Biochemist: The target is a bacterial protein annotated as a transcription regulator PadR N-terminal domain-containing protein, with this sequence: MKKPAAPLTPAVFHILLALADGPLHGYAIMQAVEESAGPTPPMGPGTIYGSLQRMEEAGLVKELPAPGDDRRRTFALQPAGRRALAGEAERLARLTALVRSKRLVPDEA

The starting nanobody, numbered sequentially along its chain, is: DVQLVESGGGSVQAGGSLRLSCAASGKTYSIYAMGWFRQAPGKEREGVAAGQWLSTGTYYADSVKGRFTVSLDNAENTVYLQMNSLKPEDTALYYCAAGRPYDIDSVTESYFDYWGQGTQVTVSS

Predicted starting complex, target first:
């Protein structure tokens, strides 16, 4: 049986999630990450941009040319990034199902 | 290339704690694994702990599990080793190491291409 990969960091996961619907520039990525990650753990620009640079080197995302006169760096999901997101999504779905089987989350009112 | 500089070593009494730091510089965004190795006098270098920049996976030698914690700070390009409940057997030269594989499964020396000079940890009984 294949050993499951370790979970992605929150920064990596939420960056991939933010880019799932199309390319974004760095500020928009930071906003999307803040919205989807919630309050814990907070992630600053250094963590987000550092993660983006490593993700680009690993082939998970790619920096695109800025449209028009926009000088902001824009990033897009690569096929390997989409696969990493899908794998993490599958892991999270399995954990959620397990938690619900323990009746720890109340039924909807 | 990548340069690694360890700090935080020193001498403590058994049962004490130390925190090692390793700052990475250079082309650091092409490395994905960080690890700690140690070598006691007259012994082979052994893996202690490792972590990863893109995932939360951490790995430990059996002899340090529950006592040592590896952590990574992406914003500072720094890896830490928190060493608690230190024993005389932990006395060694501790090396920081960095590697290119981003999907490691252990503290295996072959995963690591870049090495620091080491920082001495001495635990007296």
């Amino acid at each position: 049986m294949k050993k499951p990969a370790a979970p992605l960091t929150p920064a990596v996961f939420h960056i991939l999630l933010a880019l799932a619907d199309g390319p974004l520039h760095g500020y928009a990525i930071m906003q999307a990450v803040e919205e989807s990650a919630g309050p814990t753990p907070p992630m600053g620009p250094g963590t987000i941009y550092g993660s983006l640079q490593r993700m680009e080197e690993a082939g998970l995302v790619k920096e695109l040319p800025a449209p028009g006169d926009d000088r902001r760096r824009t990033f897009a999901l690569q096929p390997a990034g989409r696969r990493a997101l899908a794998g993490e999504a599958e892991r999270l779905a399995r954990l959620t199902a397990l938690v619900r089987s323990k009746r720890l989350v109340p039924d909807e009112a | 290339d990548v340069q690694l500089v360890e700090s935080g070593g020193g001498s403590v009494q058994a049962g004490g704690s130390l925190r090692l730091s390793c700052a990475a510089s250079g082309k650091t965004y092409s490395i994905y694994a960080m690890g700690w190795f140690r070598q006691a006098p007259g012994k082979e270098r052994e893996g202690v702990a490792a972590g990863q920049w893109l995932s939360t996976g951490t790995y430990y030698a059996d002899s340090v599990k529950g006592r040592f914690t590896v952590s990574l700070d992406n914003a500072e390009n720094t890896v830490y080793l928190q060493m608690n409940s230190l024993k005389p057997e932990d006395t060694a030269l501790y090396y920081c190491a960095a590697g290119r594989p981003y999907d490691i499964d252990s503290v295996t020396e072959s995963y690591f291409d870049y090495w620091g000079q080491g920082t001495q940890v001495t635990v007296s009984s």

Structural biologist: All the structures and outcomes here are computed, and none has been confirmed by experiment.

Biochemist: In the first trial, does Tyr29Glu make the nanobody stick better to the target?

Structural biologist: No, predicted binding is worse than for the starting design, our reference. Tyr29, in CDR1, lies against target Gly50, Gln53 and Arg54 and hydrogen-bonds to Gln53. With glutamate, no reliable binding pose emerges. A negative charge near an arginine looks attractive, but probably cannot replace the ring's broad surface.

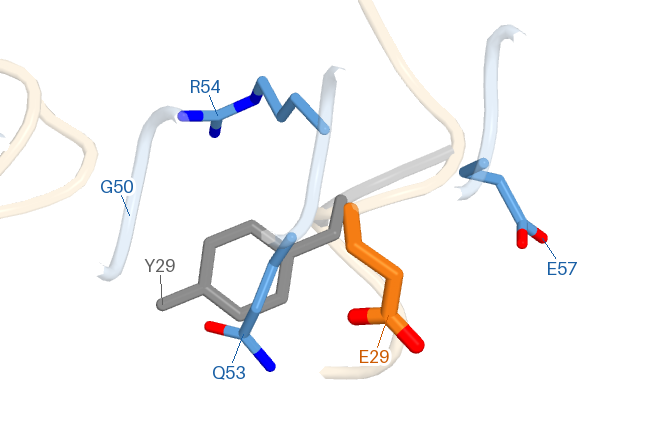
Tyr29Glu beside target Gly50, Gln53, Arg54 and Glu57, with the old side chain gray, the new one orange and target residues blue. Here and below, any dashes link polar atoms that lie close in one sampled model; the description keeps to bonds found in a majority of the models.

Biochemist: If Tyr29Phe were built, would it beat the reference?

Structural biologist: Probably not; they are predicted to be about even, so tyrosine stays. Phenylalanine covers the same target residues but loses the hydrogen bond to Gln53, which suggests that the ring matters more than its hydroxyl.

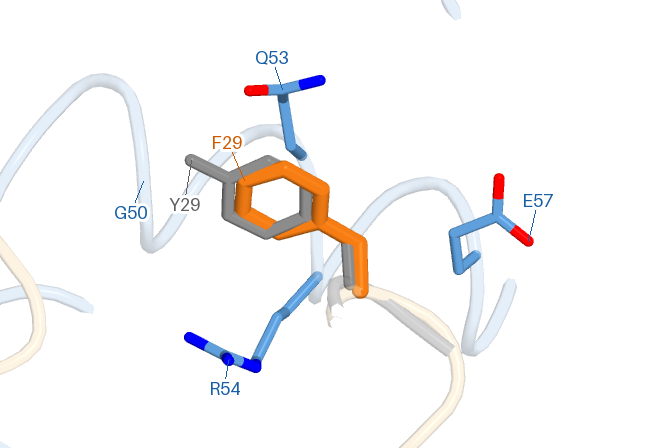
Tyr29Phe with target Gly50, Gln53, Arg54 and Glu57.

Biochemist: Summarise what Leu54Asp means for binding.

Structural biologist: Reduced binding, as modelled. The nanobody's Leu54, in CDR2, rests against target Val12 and makes a backbone-to-backbone hydrogen bond with target Thr9. The aspartate variant cannot be placed with confidence, plausibly because a charge is costly to bury against a hydrophobic valine.

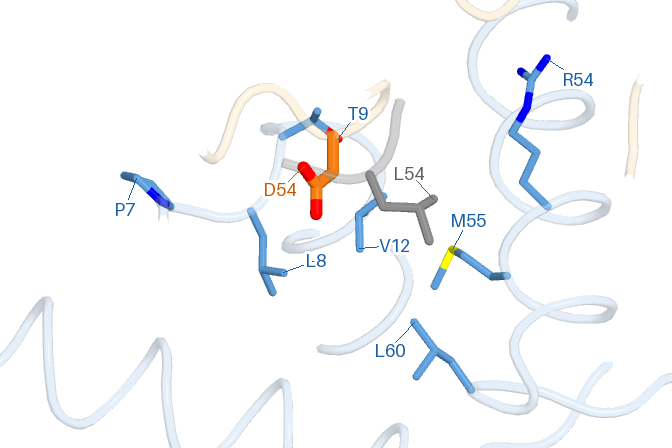
Leu54Asp laid onto the earlier design's pose, near target Thr9, Val12, Arg54 and Met55.

Biochemist: Hypothetically, would Tyr32Leu/Leu54Phe make the binder worse or better?

Structural biologist: Worse, by prediction, with no dependable pose. In the reference, CDR1's Tyr32 spreads over target Arg54, Glu57 and Ala58 and hydrogen-bonds to the Ala58 backbone. Leucine lacks that ring and hydroxyl, while phenylalanine adds bulk beside target Val12. Either substitution could be responsible.

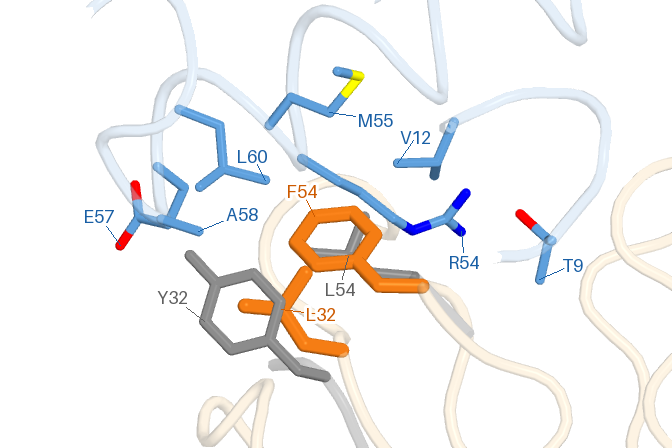
Tyr32Leu/Leu54Phe with target Thr9, Val12, Arg54, Glu57 and Ala58.

Biochemist: Would you classify Trp53Asp/Asp105Trp as affinity-enhancing, affinity-reducing or neutral?

Structural biologist: Affinity-reducing in the prediction, and the pose becomes uncertain. Trp53, in CDR2, leans on target Arg54, whereas Asp105, in CDR3, has no consistent target contact. Aromatic rings make good partners for arginine, so losing one may hurt, but this trial cannot separate the two substitutions.

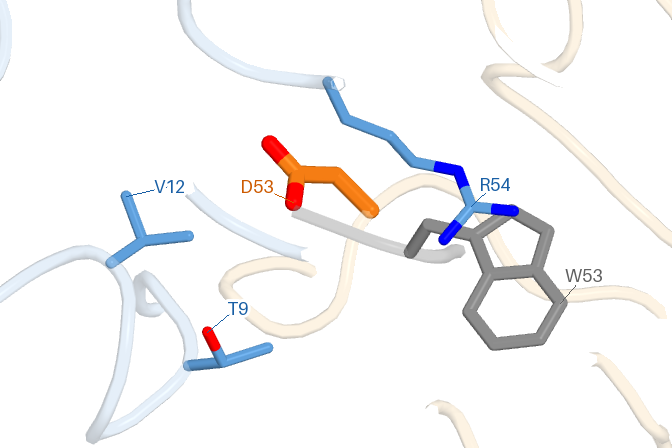
Trp53Asp laid onto the earlier design's pose, with target Thr9, Val12 and Arg54.

Biochemist: Say what Tyr29Arg does to the interaction.

Structural biologist: It is predicted to loosen it. The tyrosine's fit against target Gly50, Gln53 and Arg54 gives way to no well-defined pose. Repulsion from Arg54 is possible, but since glutamate also falls short, loss of the ring is the simpler inference.

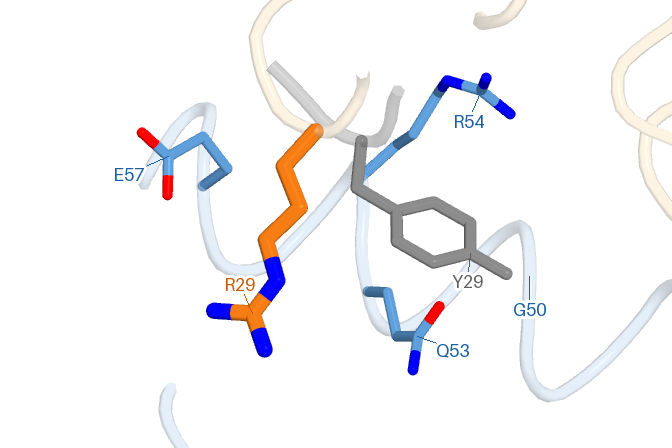
Tyr29Arg with target Gly50, Gln53, Arg54 and Glu57.

Biochemist: Does Tyr29Phe/Leu54Phe help the nanobody hold the target?

Structural biologist: No, computed binding is worse, and the complex is too uncertain to read contacts from. Tyr29Phe alone is about neutral, so suspicion falls on Leu54Phe. A rigid ring may not fit where leucine meets target Val12 and pairs its backbone with target Thr9.

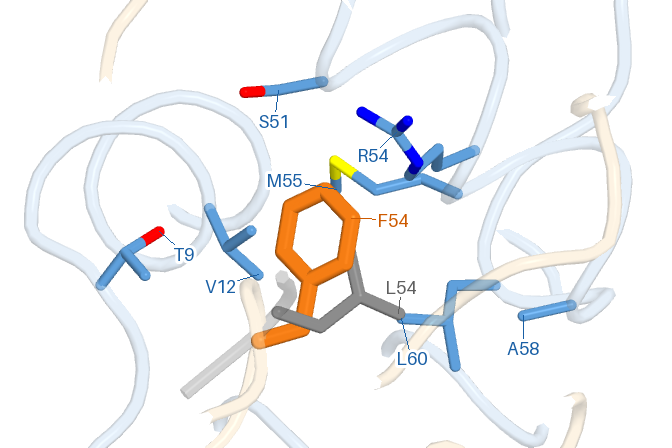
Leu54Phe laid onto the earlier design's pose, near target Thr9, Val12, Arg54 and Met55.

Biochemist: Assuming Ser30Arg were made, would it outdo the reference?

Structural biologist: Probably not; it is expected to fall short. Ser30, in CDR1, only grazes target Glu57. Arginine could in principle form a salt bridge there, yet the variant has no trustworthy pose. That faint original contact does not explain the loss.

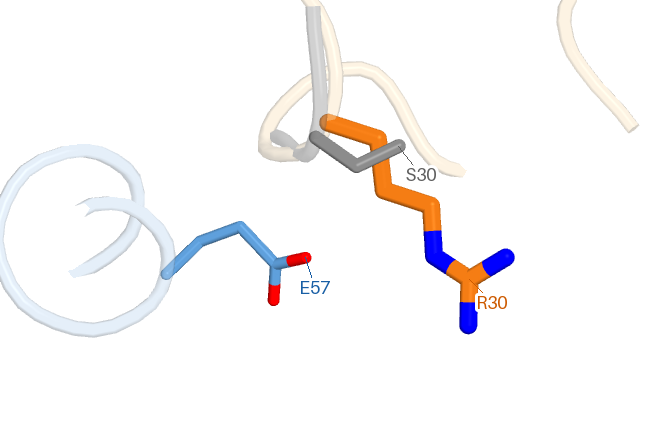
Ser30Arg with target Glu57.

Biochemist: How would you sum up the effect of Ser55Thr?

Structural biologist: Enhanced predicted binding, so this becomes the reference. Ser55, in CDR2, contacts target Ala6, while threonine reaches Pro4, Ala6 and Pro7. Its extra methyl group plausibly suits this nonpolar stretch near the target's N-terminus. The nanobody's framework Asn74 also gains a contact with target Gly50 and a hydrogen bond to the backbone of target Ser51.

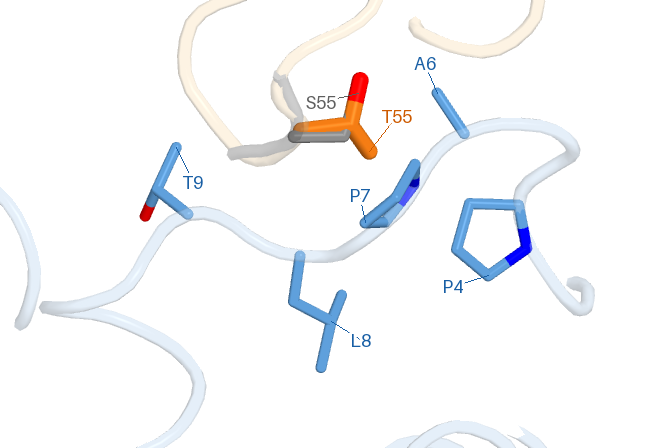
Ser55Thr with target Pro4, Ala6, Pro7, Leu8 and Thr9.

Biochemist: Would Trp53Phe be worse or better for binding?

Structural biologist: Better, as computed, and it is carried forward with Thr55. Phenylalanine sits against target Arg54 as tryptophan does, although the nanobody's Asn74 loses touch with target Gly50. The smaller ring may fit more comfortably, but the contacts themselves show no clear reason for the gain.

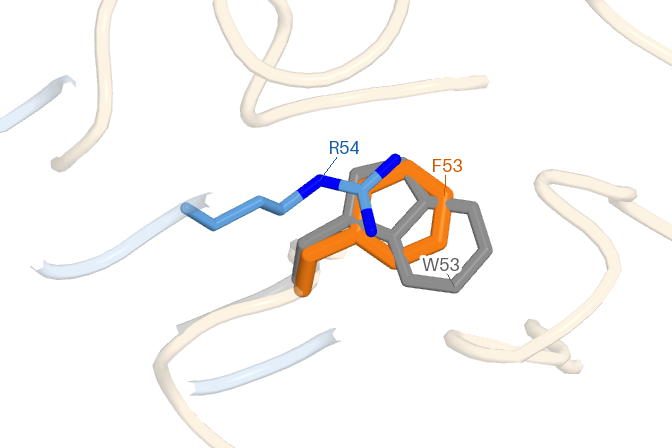
Trp53Phe with target Arg54.

Biochemist: Is Thr108Pro affinity-enhancing, affinity-reducing or neutral?

Structural biologist: Affinity-reducing, according to the prediction. Neither residue at this CDR3 position makes a lasting target contact, so any effect is presumably indirect. Proline restricts the backbone and removes an amide hydrogen, which could disturb the loop.

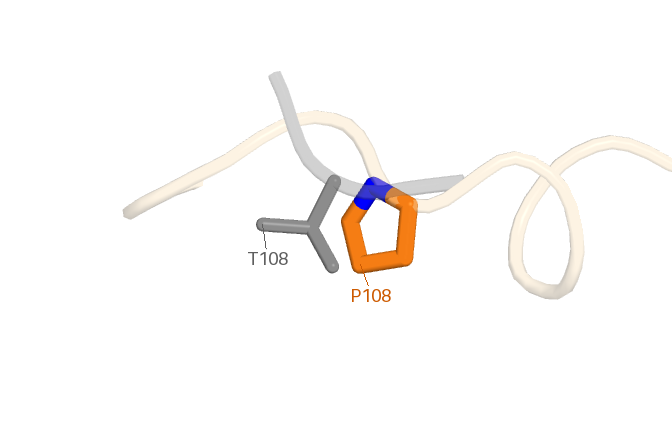
Thr108Pro, with no target residue close enough to be drawn.

Biochemist: What does Gln52Leu do to the interaction?

Structural biologist: It tightens the modelled interaction, and Leu52 joins the reference. Neither glutamine nor leucine touches the target consistently, so contacts do not account for it. Leucine might steady CDR2, where it directly precedes the nanobody's contact residues Phe53 and Leu54.

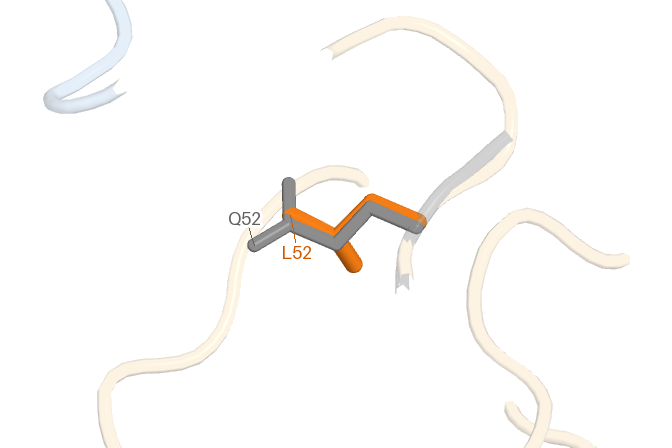
Gln52Leu, with no target residue near enough to be shown.

Biochemist: Does Thr55Ser make this version stick better?

Structural biologist: No, it makes predicted binding worse. In the current reference Thr55 meets target Ala6 and Leu8; serine meets Pro4 and Ala6. The nanobody's Tyr32 loses a hydrogen bond to the backbone of target Arg54. Meanwhile its Leu54 reaches target Met1 and its Asp103 hydrogen-bonds to the target Ala5 backbone, evidently without compensating. Threonine's methyl again appears useful.

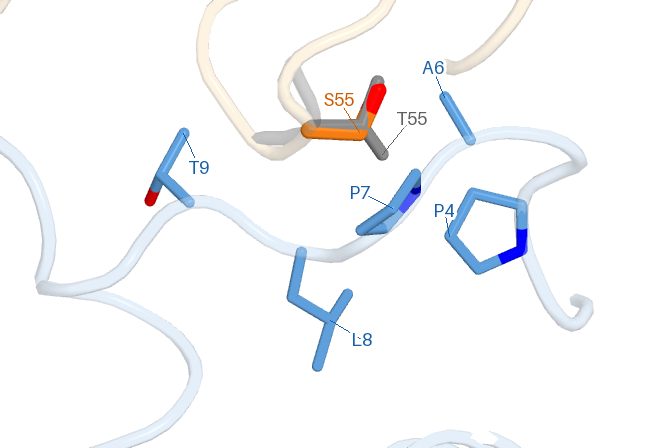
Thr55Ser with target Pro4, Ala6, Pro7, Leu8 and Thr9.

Biochemist: If Thr55Asn were built, would it come out ahead of the reference?

Structural biologist: Probably not; it is predicted to fall far short. Asparagine keeps the contact with target Ala6 but not Leu8. A longer, polar amide seems a poor substitute for compact, branched threonine against this nonpolar segment.

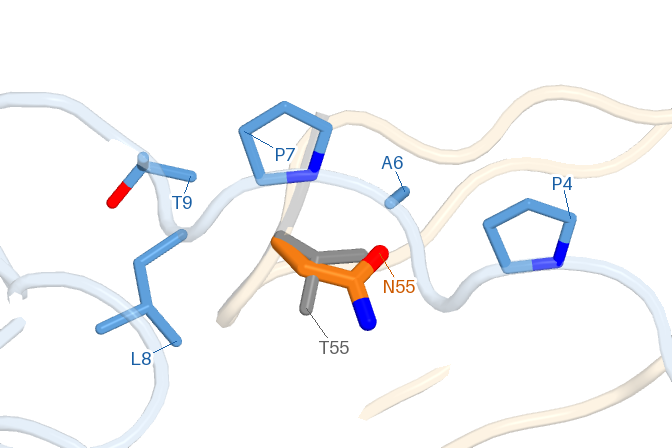
Thr55Asn with target Pro4, Ala6, Pro7, Leu8 and Thr9.

Biochemist: Summarise the consequence of Thr28Val/Tyr102Ile.

Structural biologist: Enhanced binding in the prediction, and both substitutions enter the reference. In CDR1, Val28 retains threonine's hydrogen bond to target Arg54, which is made through the nanobody's backbone and needs no hydroxyl. In CDR3, Tyr102 rests on target Ala58, whereas isoleucine only brushes it. The nanobody's Tyr32 also loses its bond to the Arg54 backbone. These contacts do not explain the gain, and neither substitution can be credited alone.

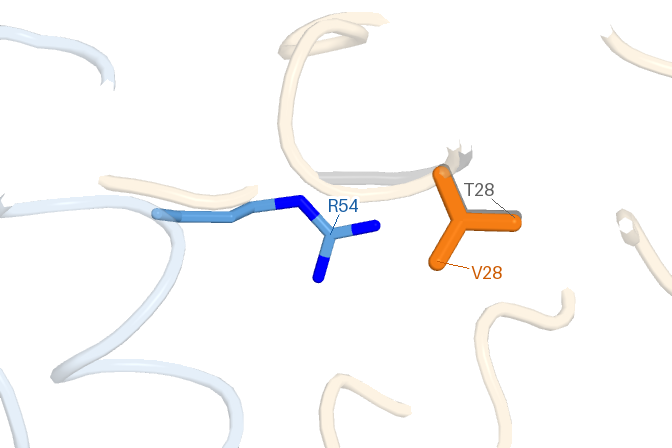
Thr28Val with target Arg54.

Biochemist: Hypothetically, is the binder worse or better with Gly57Ser?

Structural biologist: Worse, as modelled. Both residues at this CDR2 position just skim target Ala6, and the nanobody's Tyr32 even recovers its hydrogen bond to the target Arg54 backbone. The loop may need glycine's conformational freedom, though the contacts cannot show that.

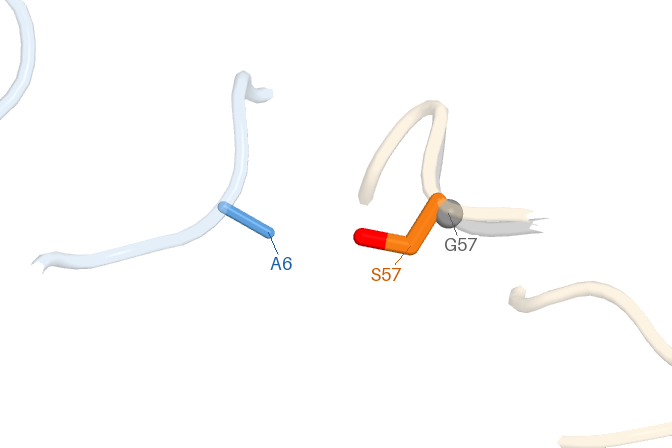
Gly57Ser with target Ala6.

Biochemist: Classify Tyr29His/Leu54Ser: enhancing, reducing or neutral?

Structural biologist: Strongly affinity-reducing, by prediction, with no credible pose. Histidine offers target Gly50, Gln53 and Arg54 a smaller, more polar ring, and serine removes most of the hydrophobic surface that meets target Val12. Both could contribute, in unknown shares.

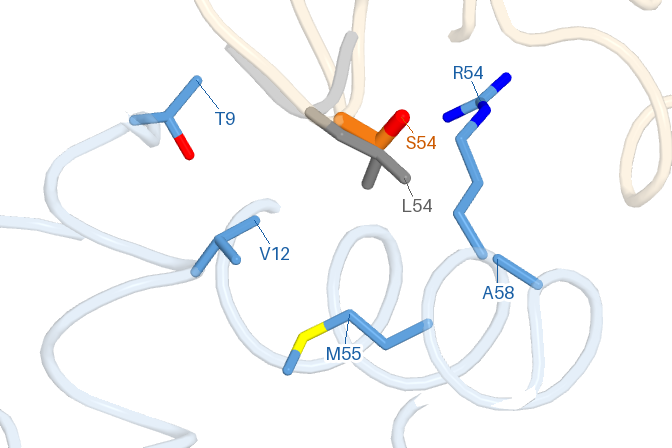
Leu54Ser laid onto the earlier design's pose, with target Thr9, Val12, Arg54, Met55 and Ala58.

Biochemist: Say how Tyr29Gly affects the interaction.

Structural biologist: It loosens the predicted interaction. Where tyrosine covers target Gly50, Gln53 and Arg54, glycine makes only glancing contact with Gln53, Arg54 and Glu57. The nanobody's Tyr32 regains its bond to the Arg54 backbone, but that apparently cannot make up for the missing ring.

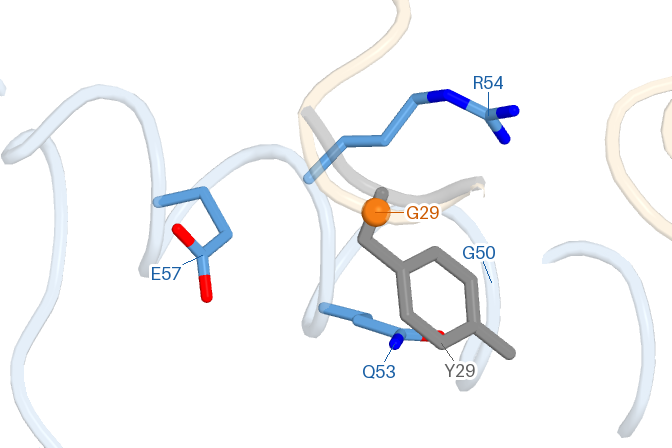
Tyr29Gly with target Gly50, Gln53, Arg54 and Glu57.

Biochemist: Does Phe53Ile make the nanobody stick better?

Structural biologist: No, predicted binding is far worse. Isoleucine still touches target Arg54, but the framework loses its hold: Asn74 gives up hydrogen bonds to target Arg54 and the Ser51 backbone, and Ala75 leaves target Gly46. The nanobody's Tyr32 gains the bond to the Arg54 backbone and its Thr55 reaches target Pro7, without rescuing it. I infer that hydrophobicity is not enough, and that a flat aromatic face suits the arginine.

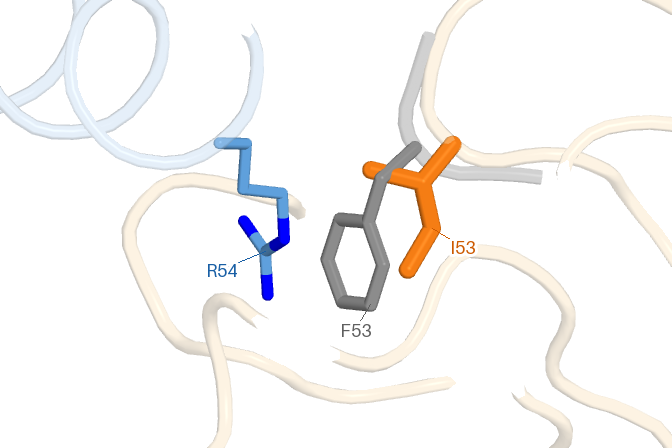
Phe53Ile with target Arg54.

Biochemist: Which design is best overall?

Structural biologist: The one carrying Thr28Val/Gln52Leu/Trp53Phe/Ser55Thr/Tyr102Ile. It is predicted to bind far better than the start, with a confidently modelled interface. Its sequence is: DVQLVESGGGSVQAGGSLRLSCAASGKVYSIYAMGWFRQAPGKEREGVAAGLFLTTGTYYADSVKGRFTVSLDNAENTVYLQMNSLKPEDTALYYCAAGRPIDIDSVTESYFDYWGQGTQVTVSS

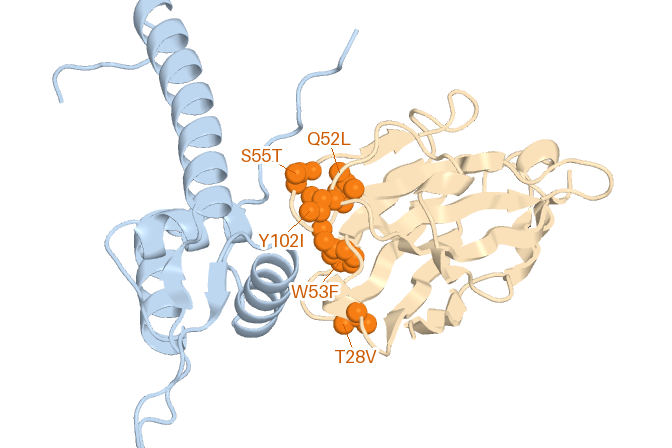
The whole final complex, with the target pale blue, the nanobody pale orange and the side chains that differ from the start as orange spheres.

Biochemist: So what does this target want from a binder?

Structural biologist: The predictions favor surrounding the target's helical Arg54. The nanobody's Tyr29, Tyr32 and Phe53 lie against it, while the backbones of Val28 and Ile31 and the framework residues Asn74 and Asn77 hydrogen-bond to it. Position 29 does best with tyrosine or phenylalanine, and position 53 with phenylalanine, ahead of tryptophan and well ahead of isoleucine. Tyr32 also binds target Ala58, though it is never varied alone.

They also favor gripping the target's N-terminal segment with CDR2. The backbones of the nanobody's Leu54 and Thr56 pair with target Thr9 and Pro7, the leucine side chain meets target Val12, and threonine at 55 suits the stretch around target Ala6 better than serine or asparagine. Leu52 and the Val28/Ile102 pair help for less obvious reasons.

In the binder, the predictions argue against a charge or glycine at 29, arginine at 30, aspartate and probably phenylalanine at 54, serine in place of Gly57, and proline at 108. Charges that look complementary bring no predicted benefit in these trials; aromatic and compact nonpolar side chains, supported by backbone hydrogen bonds, are what the predictions favor.